The binder covered a mostly helical surface of the alginate biosynthesis transcriptional regulatory protein AlgB from Rhodobacterales. Two target helices and a short stretch of strand formed the site, which mixed hydrophobic and aromatic side chains with charges of both signs. All structures and changes in binding described here came from computation, and none was measured experimentally.

Target sequence: MRNTPFSSKGAPPVLQPVNLNILSVDDDEIDRLRLSKLCRKAGMTAEFHEAATLDEMRQQLDAEQFDLVFLDHNLGMDTGLDALRLLVSHEDQVQAVPIMLTSATNYHIAVEAMRRGCADYIVKDELTTDSLMKSIASALERRALYGQLSSARASEKELRRIFQRFIVGCGPDLRLLLSRTLAGVRVIKSQARQDDSVPPAMLSDVSLLERSCKDLVVFMDDLDSVIDDTREFAAKASPNLLQ

Starting design, a 70-residue minibinder: SNKRIIKRMLRKLRLMVESDDEDVVDNAVKDLIGLLEFEGLGEEFAEALEKNSPREAASRFIDILERRYS

Backbone model:
């Protein structure tokens, strides 16, 4: 098997791949079929994969890498934004280009999708061969533009990934240290409460330290509960810590 | 550096926003959403898009970034 790195020569449409891998996430089979027919009518050489639910989407994303992922906004009880989060957080789909399909001009949802990493959006009822090809071209150009910006931010993202892996890797050692510290703080607090010569401010400071230790223990417990999915944990567990 | 890249992007975006072609303006807005998210102004831009036309919101925030990177 030959691994060929992505070429950075010129515009992506000029260097068309032999066979694109496309995932269509839509609970409506007729809409998935329409999309595949429009792609073929446009002359695209592609393999089409389908998911009707987020669970099926997760299975597809775990099994194969995709070049384009079309996300319908309405997925029954879930939304296209839920699907977008699943795609963007997936460690093996870094190169996938998400395009959202909406059933109406919902500018609020479209803007939010773009903020969360969607590369373009299309009003589903206005989808034609021409609008599809324009959207794909625009999405590829926009992804390349963001690639230029993100190369300058690569060292910041690398530091955040290293920090996240450090926390996960050192979690047991940190838990032991916190447990010992908390035990010590509790002994000091107990002694300070029995000693009338201890200033009230000192007792307050020790209580704050105990609370901070407890909060860190809870944080470490939360880390343990999501350790199998490190990427989703980083997005979910500590947004303020990981800014 | 990011400054050179962002300045080049802002020149292109300014030309796009001033276009008579609404599709060009729409693409400028889409490009700008990503740039402003990178700059920490994404929520403010989303709010501006709710209250103003896409061209008006985009022009205002291009002005802000041009001053930031002058």
């Amino acid at each position: 098997m030959r691994n060929t790195p992505f070429s950075s020569k010129g515009a992506p449409p000029v260097l068309q791949p032999v066979n694109l891998n496309i995932l269509s996430v839509d609970d409506d089979e007729i809409d998935r079929l329409r999309l595949s027919k429009l792609c073929r009518k446009a002359g695209m050489t592609a393999e089409f994969h389908e998911a009707a639910t987020l669970d099926e989407m997760r299975q597809q994303l775990d099994a194969e890498q995709f070049d384009l992922v079309f996300l319908d906004h309405n997925l029954g009880m879930d939304t296209g934004l839920d699907a977008l989060r699943l795609l963007v957080s997936h460690e093996d789909q870094v190169q996938a280009v998400p395009i959202m399909l909406t059933s109406a001009t919902n500018y609020h949802i479209a803007v939010e999708a773009m903020r969360r990493g969607c590369a373009d959006y299309i009003v589903k009822d206005e989808l034609t061969t021409d609008s599809l090809m324009k959207s794909i071209a625009s999405a590829l150009e926009r992804r390349a533009l963001y690639g230029q910006l993100s190369s300058a931010r690569a060292s910041e993202k690398e530091l955040r990934r290293i920090f996240q892996r450090f926390i996960v890797g050192c979690g047991p050692d940190l838990r032991l240290l916190l447990s010992r510290t908390l035990a010590g703080v509790r002994v000091i607090k107990s002694q300070a409460r029995q000693d009338d010569s201890v200033p009230p401010a000192m007792l307050s400071d020790v209580s704050l330290l105990e609370r901070s230790c407890k909060d860190l223990v809870v944080f470490m417990d939360d880390l343990d509960s999501v350790i199998d999915d490190t990427r989703e944990f980083a997005a979910k567990a500590s947004p303020n810590l990981l800014q | 550096s990011n400054k050179r890249i962002i300045k080049r992007m802002l020149r292109k975006l300014r030309l796009m926003v001033e276009s008579d072609d609404e599709d060009v303006v729409d693409n400028a807005v889409k490009d700008l959403i990503g740039l402003l998210e990178f700059e920490g102004l994404g929520e403010e831009f989303a709010e501006a898009l709710e209250k103003n036309s896409p061209r008006e919101a985009a022009s205002r925030f291009i002005d802000i970034l041009e001053r930031r990177y002058s």

The binder's second helix made most of the contacts, flanked by its first and third. Each mutant was built on the best design so far and compared with it, and all swaps were in the binder.

The first mutant combined I33M, L49F and E50N. I33 had rested on target V111, M114 and R115, L49 had lain against target Y107, and E50 had hydrogen-bonded to target H108. Predicted affinity fell sharply, and no reliable binding arrangement emerged. Reshaping two hydrophobic contacts at once may have spoiled the fit, but no single swap could be blamed.

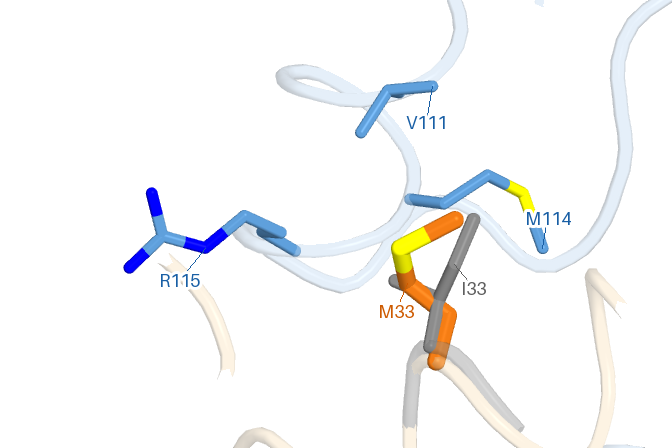
I33M beside target V111, M114 and R115, with the old side chain gray, the new one orange and the target's residues blue. Each close-up shows one of several predicted models, with close polar atoms joined by dashes; the discussion ignores those that don't recur across predictions.

G42K and L49D came next, changing a glycine that grazed target R115 and the leucine against target Y107. The calculation strongly disfavored the pair and could not place the binder with confidence. Lysine may have been repelled by the arginine, while aspartate would be a poor partner for an aromatic face.

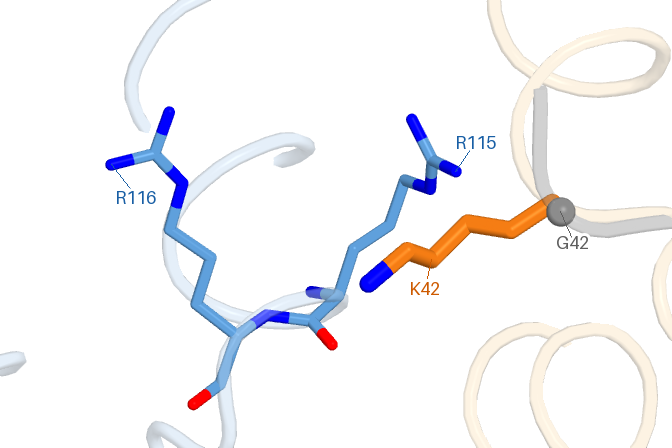
G42K near target R115 and R116.

Another mutant carried E37Y, G42R and E50D. E37 had formed a salt bridge with target R115, G42 had brushed that arginine, and E50 had bonded to target H108. This was a much poorer predicted binder, with no dependable pose. Removing a negative charge and adding a positive one near R115 was a plausible cause.

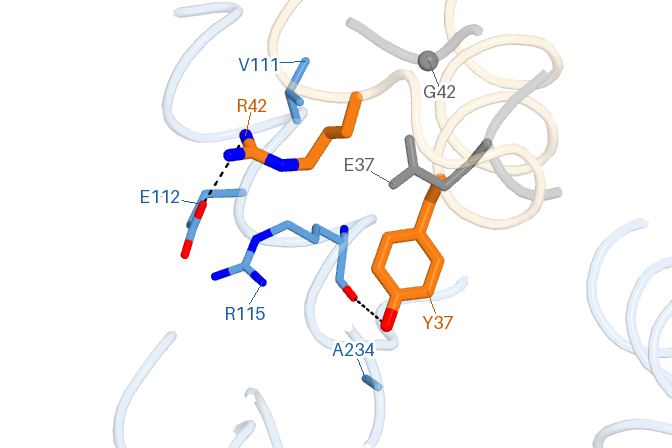
G42R and E37Y with target V111, E112 and R115.

E37V, tested alone, replaced the glutamate that lay along target R115 and paired with its charge. Predicted affinity fell. The binder shifted, and valine packed against target V111 and R115, while binder I33 lost R115 and binder K30 lost target M114. Hydrophobic contact apparently could not make up for the salt bridge.

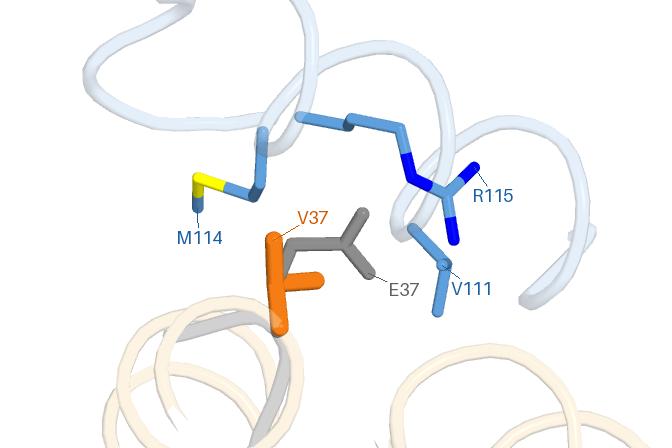
E37V with target V111, M114 and R115.

N27D, E37Q and E50D together altered the binder's links to target R142, R115 and H108, respectively. The mutant was expected to be a weaker binder. In a shifted pose, D50 kept the hydrogen bond to H108, but D27 found no lasting partner and Q37 only skimmed R115. Losing the charge at position 37 probably contributed, as it seemed to with valine.

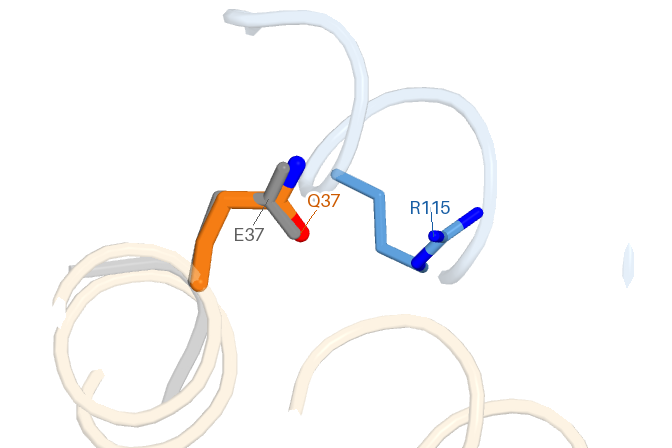
E37Q beside target R115.

I5E, K30W and E50R were then combined. I5 had touched target L149, and E50 target H108. K30 had lain among target M114, Y121 and R142 while forming a salt bridge with target D120. The swaps were predicted to destabilize the complex severely, and its geometry became uncertain. Tryptophan could not reproduce the salt bridge, although the other swaps may also have mattered.

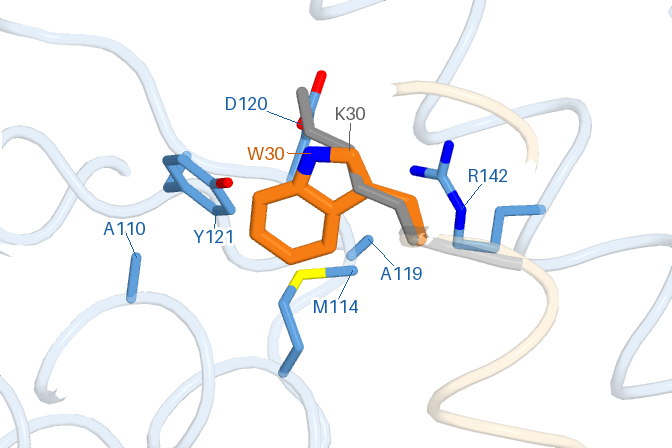
K30W among target M114, D120, Y121 and R142.

M9L, E37D and G42S changed a methionine resting on target L145 and L149, the glutamate paired with target R115, and the glycine near that arginine. Despite the conservative chemistry, predicted affinity dropped steeply and no trustworthy pose remained. Aspartate may have been too short for the salt bridge, but this could not be checked.

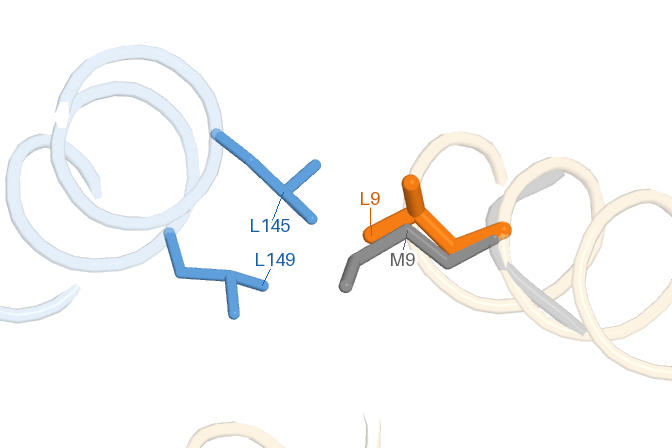
M9L next to target L145 and L149.

G34V added a side chain to the second helix where glycine had offered only a backbone hydrogen bond to target Y146. Predicted affinity rose. Valine packed against target R142 and Y146, probably filling space that glycine had left empty. This mutant became the best design so far.

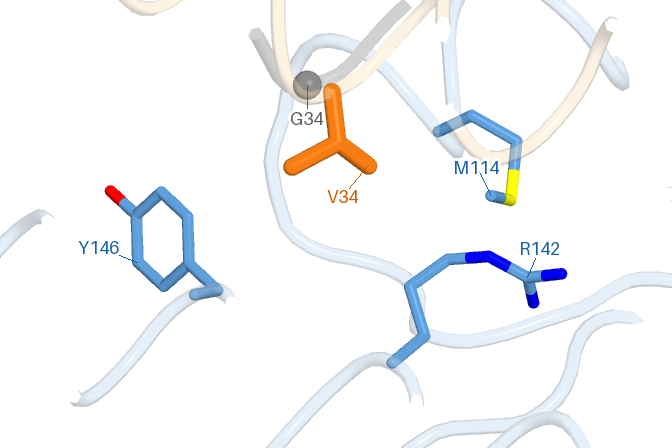
G34V with target M114, R142 and Y146.

K12R, I33Y and L49Y were introduced on that background, where K12 formed a salt bridge with target E141, I33 sat on target V111, M114 and R115, and L49 touched V111. The result was expected to be a far weaker binder and could not be docked convincingly. Two bulky tyrosines may have crowded the area around V111.

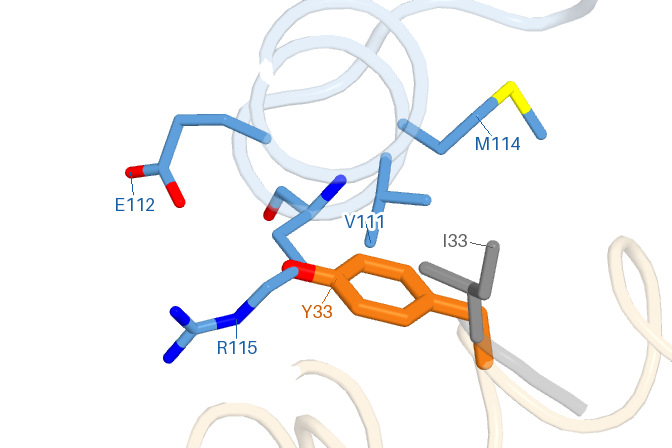
I33Y with target V111, M114 and R115.

V29F and V34L enlarged two binder valines, the first just reaching target Y107 and the second lying against target R142 and Y146. The calculation disfavored this mutant heavily. F29 packed on Y107 and L34 kept both partners, while binder K12 lost its salt bridge with target E141. These contacts did not readily explain so large a decline.

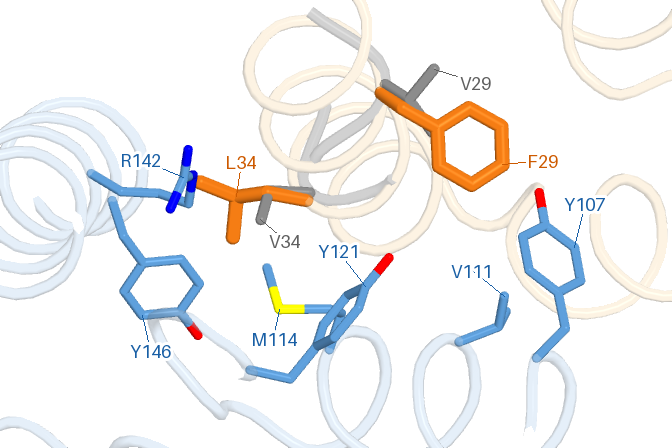
V34L and V29F with target Y107, R142 and Y146.

K30E reversed the charge of the lysine that paired with target D120 and lay against target M114, Y121 and R142. Predicted affinity fell sharply. The binder moved, and E30 formed a salt bridge with R142 but sat close to the negative D120. Its packing on M114 and Y121 vanished, as did the hydrogen bond from binder N27 to R142. Repulsion and lost packing likely outweighed the new ion pair.

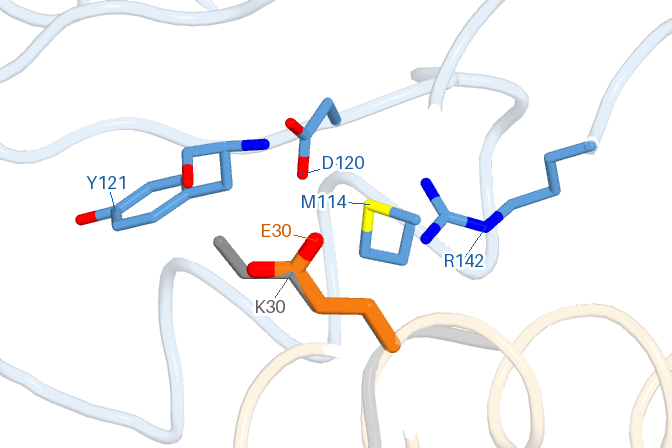
K30E among target M114, D120, Y121 and R142.

K12N replaced the first-helix lysine that paired with target E141. Predicted affinity was essentially unchanged, and the swap was not kept. Asparagine made no persistent target contact, suggesting that the lysine's salt bridge had been worth little.

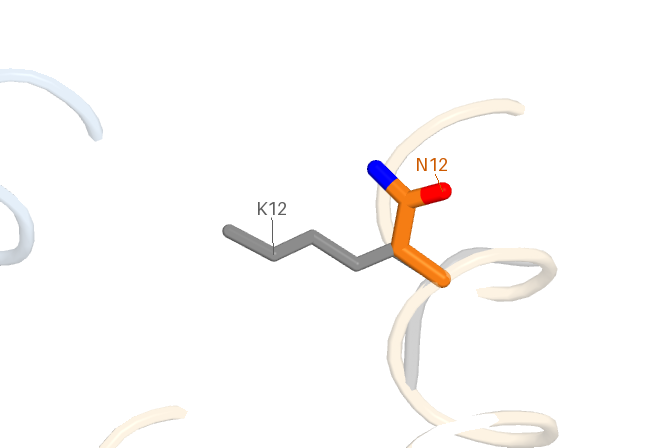
K12N, with no target residue near enough to be drawn.

K12R, I33L and L49M changed the partner of target E141 and both residues on target V111, of which I33 also touched target M114 and R115. This mutant was a much poorer predicted binder. The pose moved, R12 had no stable partner, and L33 held V111 and M114 but lost R115, while M49 reached target Y107 as well as V111. Isoleucine's shape may have mattered, though the swaps were not separated.

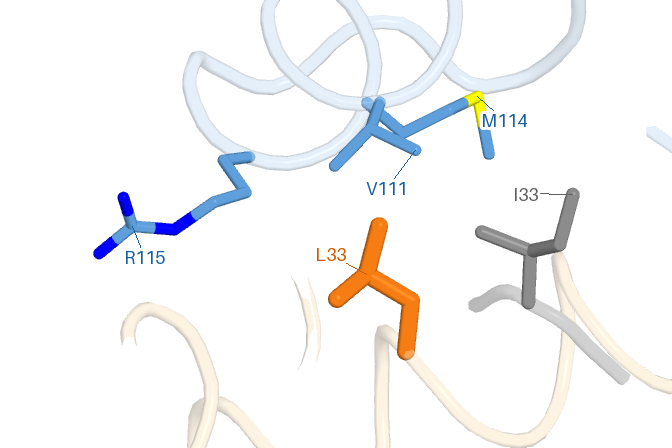
I33L with target V111, M114 and R115.

E43L and E50L replaced two third-helix glutamates that, in this background, only grazed target R115 and H108, respectively. The pair was predicted to destabilize the complex. Both leucines remained just as marginal, so the contacts offered little explanation. Weaker long-range attraction to the target's basic residues was one possibility.

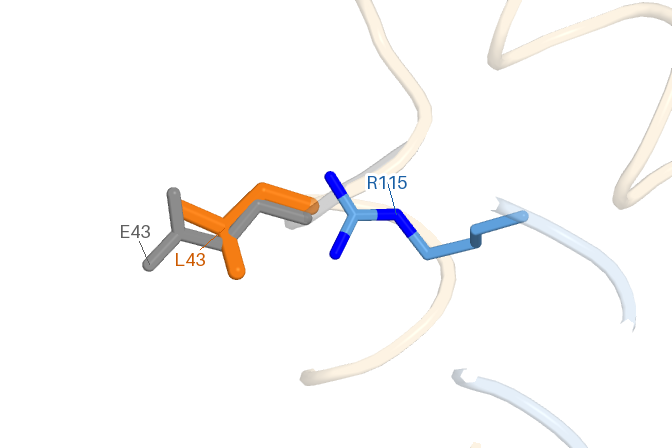
E43L near target R115.

The next mutant joined R8W, F38I and E43Q. R8 had lacked a regular partner, F38 had lain against target L149 and R153, and E43 had been at the edge of target R115. The calculation favored this combination. In a shifted pose, W8 reached target L209, Q43 hydrogen-bonded to R115, and I38 packed on target Y146, as did binder M9 and L35. Binder N27 lost its bond to target R142. Fuller packing around Y146 may have helped, but no one swap could be credited, and all three were carried forward.

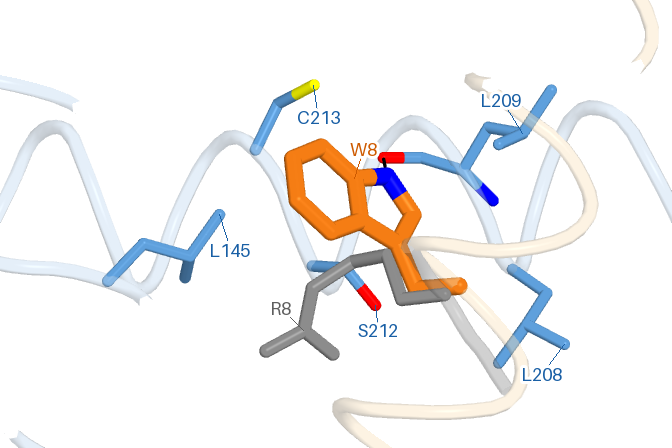
R8W with target L145, L208 and L209.

D31S shortened and neutralized an aspartate that formed a salt bridge with target R142 and touched target Y146. Predicted affinity held steady, and D31 was retained. Serine hydrogen-bonded to R142 and binder N27 regained its bond to it, while binder V34 lost contact with that arginine. Neutral hydrogen bonds apparently compensated for the ion pair.

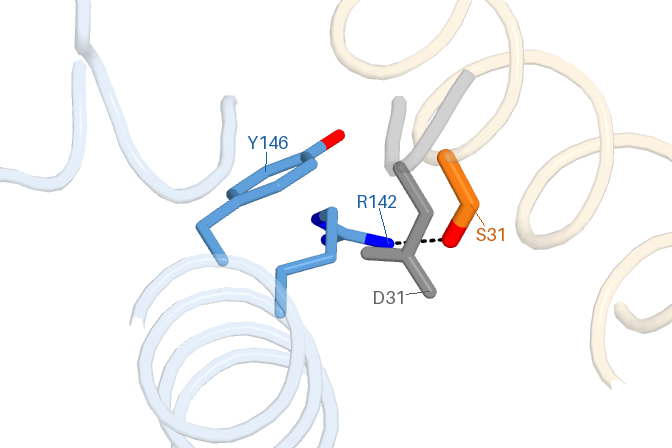
D31S beside target R142 and Y146.

N2R and K12R placed two arginines in the first helix, where N2 had touched target L149 and K12 no longer had a consistent partner. The mutant was expected to be a stronger binder, and both swaps were kept. R12 formed a salt bridge with target E141, whereas R2 only skimmed L149. Binder I38 gained L149, and binder M9 lost target L145. The salt bridge may have helped in this pose, but K12R had also appeared in two disfavored mutants and was never tested alone.

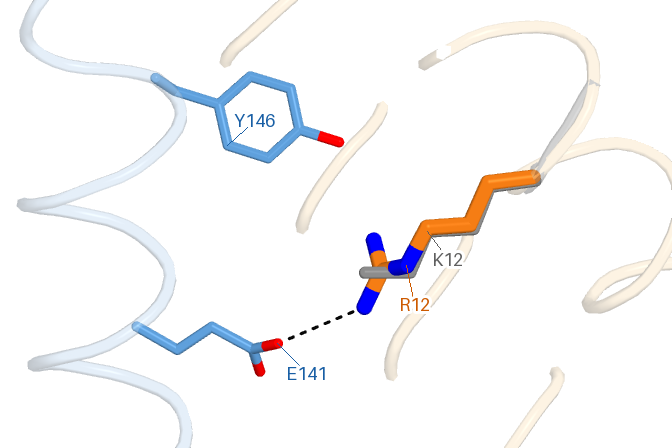
K12R with target E141 and Y146.

This mutant was the best overall. It carried N2R, R8W, K12R, G34V, F38I and E43Q, had a confidently modelled interface, and was a far better predicted binder than the starting design.

Final design: SRKRIIKWMLRRLRLMVESDDEDVVDNAVKDLIVLLEIEGLGQEFAEALEKNSPREAASRFIDILERRYS

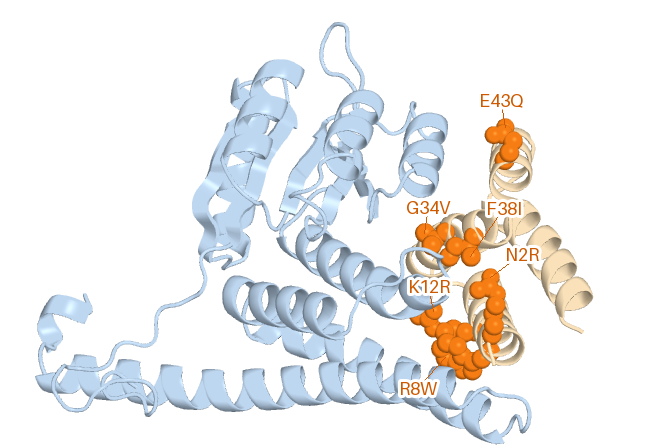
The whole final complex, with the target pale blue, the binder pale orange and the side chains that differ from the start as orange spheres.

The predictions favored a second helix held by two charges: lysine at binder position 30 against target D120, and glutamate at 37 against target R115. Between them, they favored valine over glycine at 34, on target R142 and Y146. Isoleucine at 33 and leucine at 49 covered target V111, and every mutant that changed either was disfavored, though always with more than one swap. Hydrophobic binder residues I6, M9, L35 and I38 covered target Y146 and L149. Binder R12 and Q43 added polar links to target E141 and R115, of uncertain individual value, and position 31 accepted either aspartate or serine facing target R142.

The calculation argued most directly against a negative charge at binder position 30 and against trading the glutamate at 37 for a hydrophobic residue. On evidence from combined swaps only, it also discouraged a positive charge at 42, aromatic side chains at 33 and 49, enlarging 29 and 34 together, and placing leucines at both 43 and 50.